# Minibinder mutations against cysteine dioxygenase

The target is cysteine dioxygenase from Micromonosporaceae.

Target sequence: MKTATATVLTALSAYYAASAPAPRFSRRSRTARRIAVAEDHEAWLMAWLPGQSTELHDHGGERTPSEAGFTVLDGELREYTVVPGYFPSLEQRRLTSGDSSAVSPRTVHAVRNASDRPAVSVHVYAPRLELMRSYLFDETGLSLGAIRKAGSDW

Starting binder: MSEDLSPEEEKEMLELLKLFAPILKDFARKGNEEAFNRFYDIIKKQYPEEDPLLFSIFEEIYNETYRKYFE

All structures and outcomes here come from computation, and none is measured in the laboratory.

## The first and third helices

Step 1. Does L16V, in the first helix, make the binder stick better to the target?

Result: Yes, predicted binding improves greatly. L16 only grazes target T7, whereas V16 rests against target M1 and T3. Binder F20 and E50 also reach M1, with E50 hydrogen bonding to its backbone. Hydrogen bonds from binder K30 to target Y15 and from binder Q46 to target G98 are lost. The shorter side chain may give the target's N-terminus room to settle. This variant becomes the parent sequence.

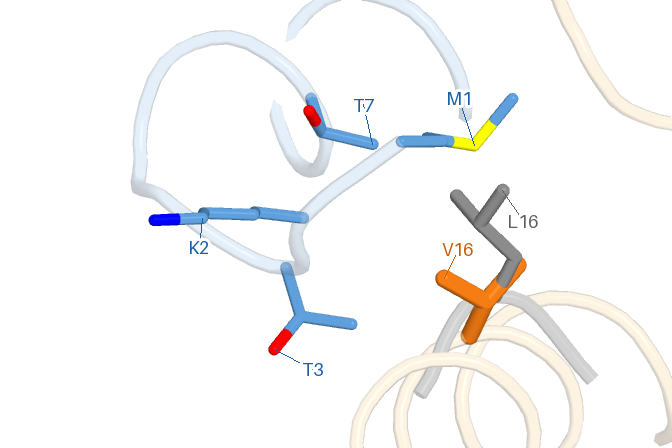
L16V near target M1, K2, T3 and T7, with the old side chain gray, the new one orange and target residues blue. The close-ups each come from a single predicted structure, whose polar contacts are dashed; some don't hold up in repeat predictions, and the text doesn't count them.

Step 2. Would swapping in K68E, in the third helix, be an upgrade?

Result: No, it is predicted to be more of a wash. Neither side chain keeps contact with the target, which probably explains why reversing the charge matters so little. The parent sequence stays.

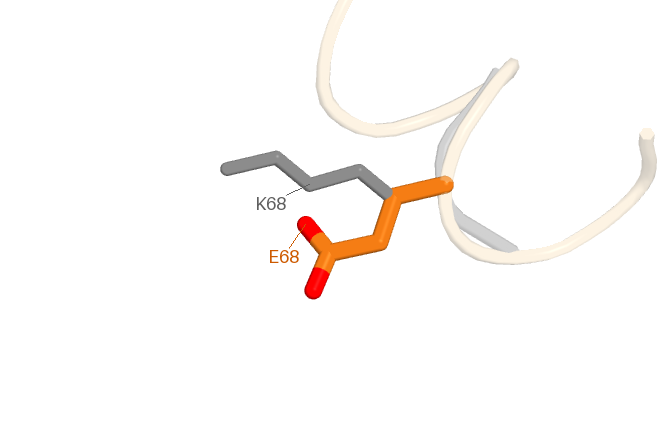
K68E, with no target residue close enough to draw.

## The second helix and nearby loops

Step 3. How would you summarise the effect of R38K, in the second helix, with the loop mutation D51Q?

Result: Reduced predicted binding. K38 lies against target A18 as arginine does, and position 51 has no lasting contact in either form. Farther away, binder V16, F20 and E50 lose interactions with target T3 and M1. The local contacts do not explain this, and the pair is dropped.

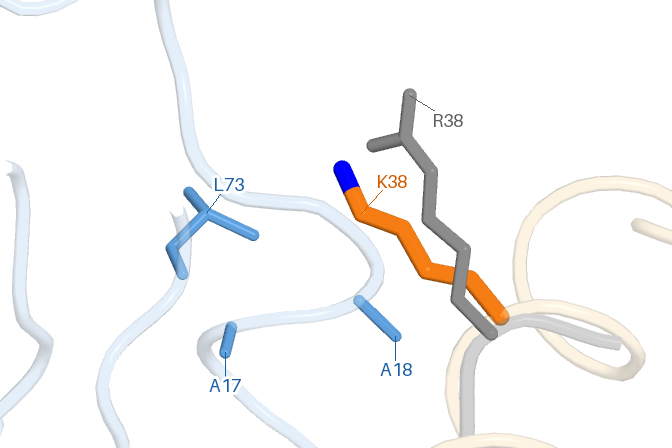
R38K beside target A17, A18 and L73.

Step 4. Is binding gained or reduced with N32D, in the loop before the second helix?

Result: Sharply reduced in the prediction, with no reliable placement of the binder. N32 only brushes target S19, too little to explain the loss. The new negative charge might disturb the loop, so asparagine stays.

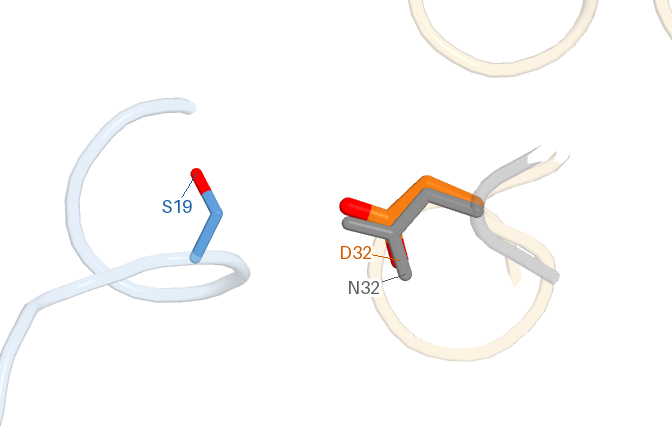
N32D near target S19, with the variant laid onto the parent's pose.

## The faces along the target's N-terminal helix

Step 5. Do E15S and L19F, both in the first helix, help the binder hold on?

Result: No, predicted binding is far worse, and no dependable complex emerges. In the parent sequence, E15 touches target T3 and L19 nestles against target T7, V8 and A11. Phenylalanine may be too bulky there, or serine too short to reach T3. The pair is discarded without separating these possibilities.

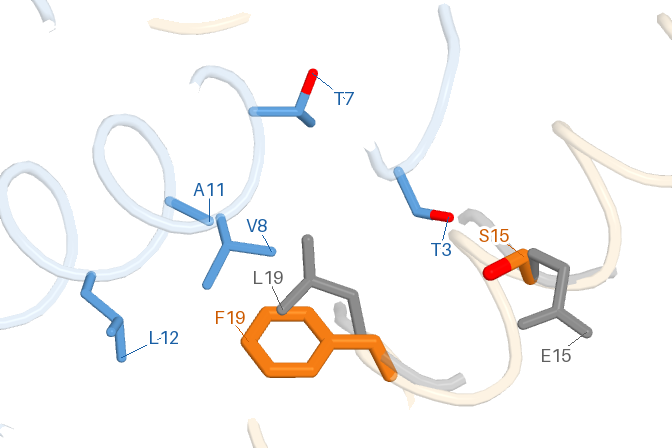
L19F and E15S near target T3, T7, V8, A11 and L12, with the variant laid onto the parent's pose.

Step 6. Suppose L19S is combined with L54F in the third helix. Is that an upgrade?

Result: No, it is a large predicted downgrade. Small, polar S19 merely skims target T7 and V8 and leaves A11, while F54 gives up leucine's contact with target M1. Binder V16, F20 and F27 also lose contacts, although Q46 regains its bond to target G98. Poorer hydrophobic packing at either position could be responsible, and both leucines stay.

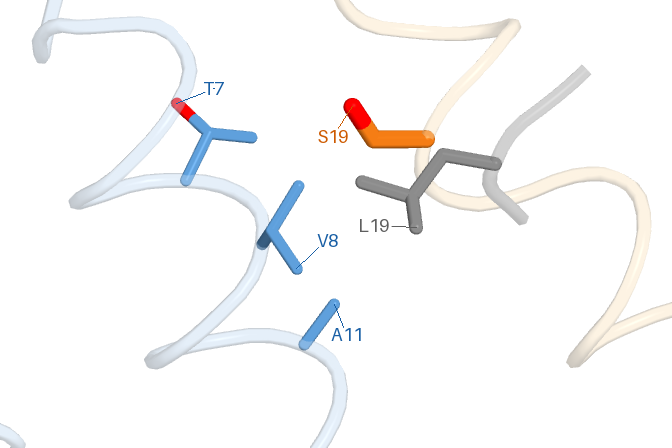
L19S beside target T7, V8 and A11.

Step 7. What is the binding consequence of F39L, in the second helix?

Result: Greatly reduced predicted binding, with no trustworthy pose. F39 lies against target A14 and Y15. Leucine is also hydrophobic, so the loss suggests that the ring's size and flat shape matter. F39 is kept.

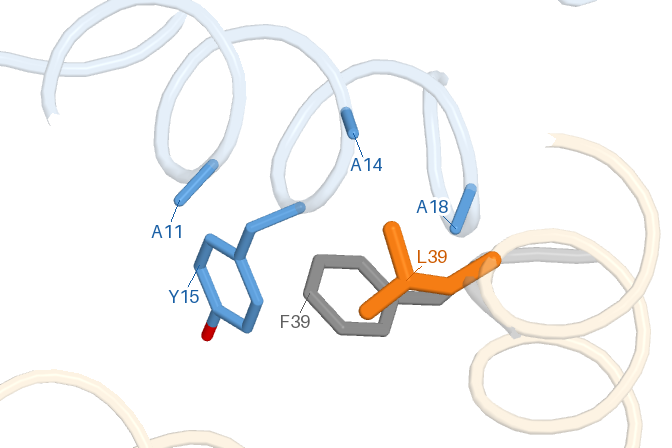
F39L near target A11, A14, Y15 and A18, with the variant laid onto the parent's pose.

Step 8. Is binding gained or reduced with Y47K, in the loop after the second helix?

Result: Reduced, according to the prediction. Y47 leans on target M1 and T10, but K47 only glances off target K2, and the binder adopts a different pose. A flexible, charged chain probably replaces the ring's broad surface poorly. The parent sequence stands.

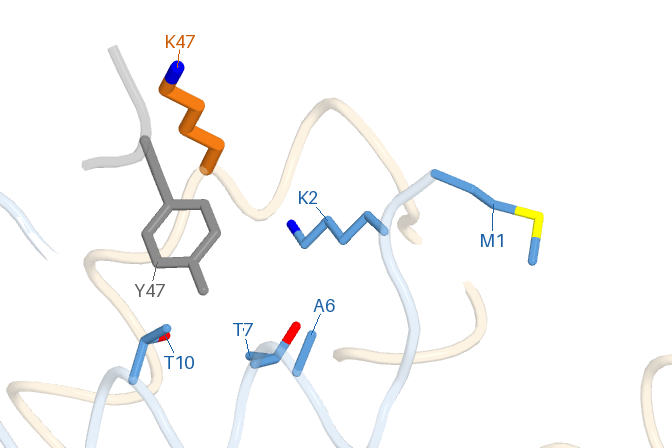
Y47K near target M1, K2, A6, T7 and T10.

Step 9. Does F39Y together with Y47F make the binder stick better?

Result: No, predicted binding becomes much worse. Y39 keeps target Y15 but loses A14, and F47 has no stable contact. The binder shifts, pulling V16 off target M1 and T3, and L19 off target A11. Both rings survive, so adding a hydroxyl at 39, removing one at 47, or both may upset the fit. Neither mutation is kept.

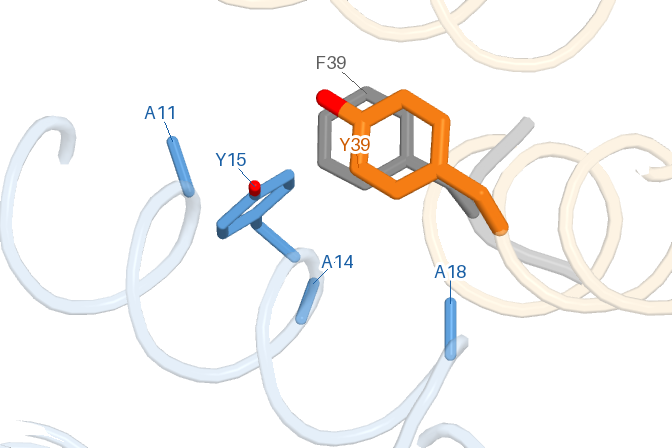
F39Y beside target A11, A14, Y15 and A18.

## Around the ends of the target's helix

Step 10. Would E15K on its own be an upgrade?

Result: No, a steep downgrade is predicted. E15 touches target T3, whereas K15 finds no steady partner. The binder shifts, and its V16, F20 and F27 lose target T3, M1 and A18 respectively, though Y47 gains contact with target T7. A negative charge may suit the start of the target's helix better than a positive one. Glutamate stays.

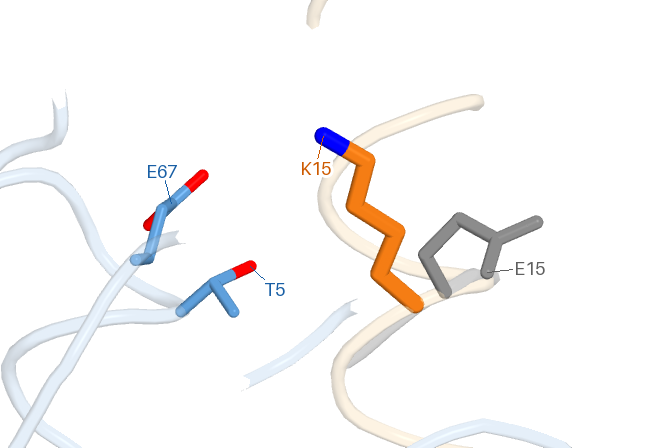
E15K with target T5 and E67, the old binder laid onto the new pose.

Step 11. How would you sum up R38S combined with the loop mutation E50G?

Result: Severely reduced predicted binding, without a credible complex. In the parent sequence, R38 meets target A18, while E50 touches target M1 and hydrogen bonds to its backbone. Serine and glycine probably lack the reach for these contacts, but their shares of the loss are unknown. Both are dropped.

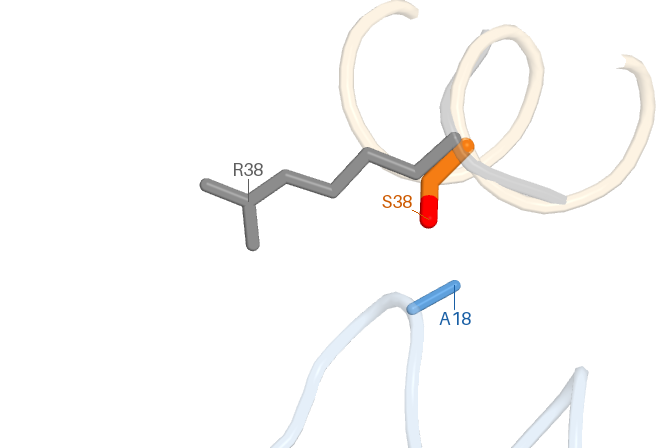
R38S near target A18, with the variant laid onto the parent's pose.

Step 12. Is binding gained or reduced with V16P?

Result: Heavily reduced in the model. The binder takes another pose, with P16 against target A4 and T5 in place of valine's M1 and T3. Proline cannot donate a backbone hydrogen bond and may distort the first helix. Valine remains.

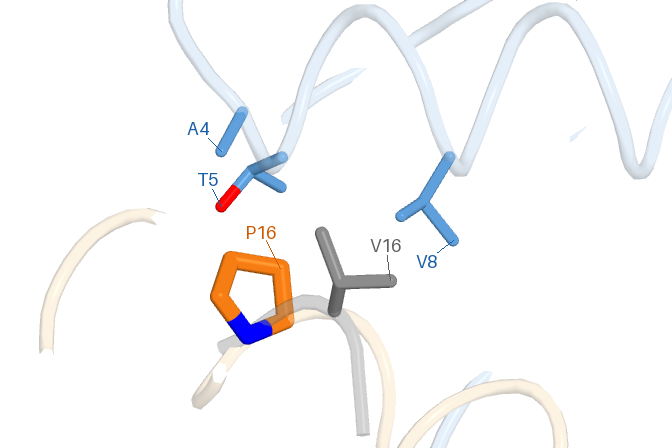
V16P near target A4, T5 and V8, with the old binder laid onto the new pose.

## The central patch and the target's strand edge

Step 13. Does pairing L19V with F39Y improve the binder's hold?

Result: No, predicted binding is worse. V19 keeps target T7 and V8 but loses A11, probably through shorter reach. Y39 retains target A14 and Y15 and hydrogen bonds to the A11 backbone. Binder Q46 regains its bond to target G98, yet V16, F20 and F27 all lose contacts. The new hydrogen bonds apparently do not make up for the lost packing, and the pair is set aside.

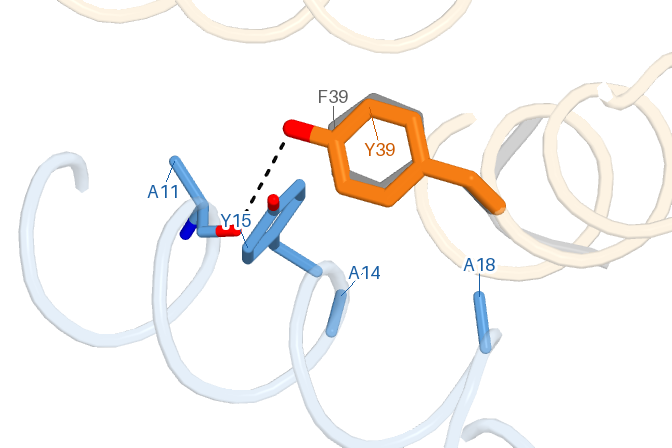
F39Y among target A11, A14, Y15 and A18.

Step 14. Suppose Q46N, at the end of the second helix, comes in with D51Q. Is that an upgrade?

Result: Yes, a predicted upgrade. Q46 touches target T10 and S100 and hydrogen bonds to the S100 backbone. N46 preserves this, adds contact with target D99, and bonds to the target's G98 backbone and S100 side chain. The shorter amide seems well placed for this strand edge. Q51 still has no lasting contact, so the contacts point to N46, although it is not tested alone. Both mutations enter the parent sequence.

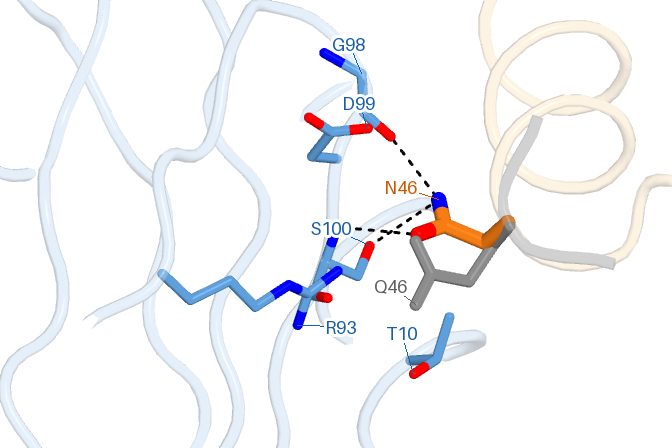
Q46N near target T10, R93, G98, D99 and S100.

Step 15. What does the loop mutation E49D mean for binding?

Result: Essentially unaltered predicted binding. Neither acidic side chain holds onto the target, and the charge is conserved. Binder R38 loses a hydrogen bond to the target's A18 backbone, with little apparent cost. The parent sequence is retained.

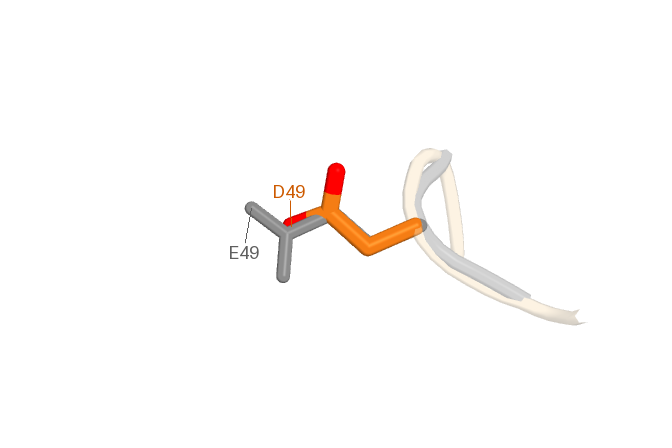
E49D, with no target residue near enough to show.

Step 16. Is binding gained or reduced with F20L, in the first helix, plus R38K?

Result: Greatly reduced, the prediction says. F20 touches target M1 and A11, and R38 touches and hydrogen bonds to target A18. Neither replacement keeps a stable contact. Binder L19 also loses target T7 and A11, and Y47 loses its hydrogen bond to T7. Losing the ring, arginine's bonding group or both may loosen the interface. The pair is dropped.

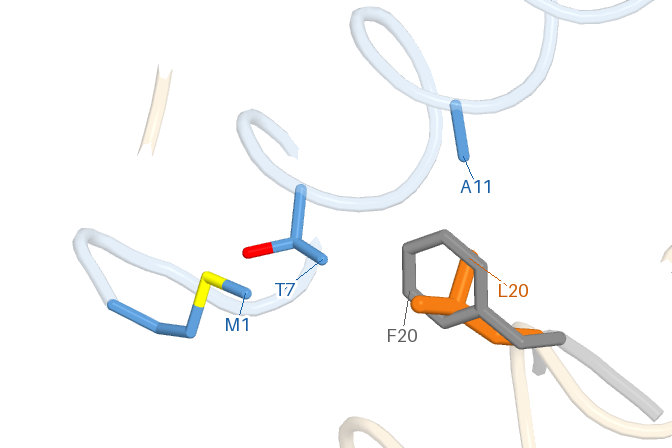
F20L near target M1, T7 and A11.

## The whole interface

The best design comes from step 14. It carries L16V, Q46N and D51Q and is predicted to bind far better than the starting binder, with a confidently modelled interface.

Final binder: MSEDLSPEEEKEMLEVLKLFAPILKDFARKGNEEAFNRFYDIIKKNYPEEQPLLFSIFEEIYNETYRKYFE

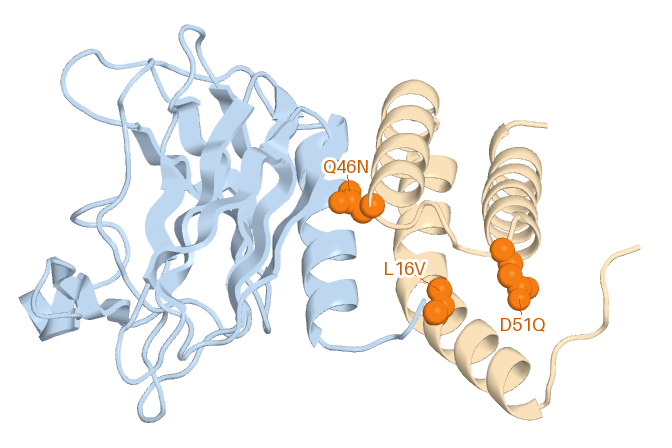
The final complex, with the target pale blue, the binder pale orange and side chains that differ from the start as orange spheres.

The predictions favor a closely fitted hydrophobic face along the target's N-terminal helix: leucine at binder position 19 and phenylalanine at 20 and 39. Around the target's N-terminus, they favor compact valine at 16, tyrosine at 47, glutamate at 15 and 50, and leucine at 54. Polar groups suit the margins, with arginine at 38 by target A18 and asparagine at 46 along target G98 to S100. Support for positions 19, 20, 38, 46, 50 and 54 comes only from paired mutations.

Several unmutated binder residues also carry the modelled interface. I23, F27, A35 and I42 supply nonpolar surface, D26 hydrogen bonds to target Y15, and K45 forms a salt bridge with target D99.

The predictions argue against proline at 16, lysine at 15 or 47, aspartate at 32, leucine at 39, and combinations that resize the central hydrophobic side chains. The mutations tried at 49 and 68, away from the target, make little difference.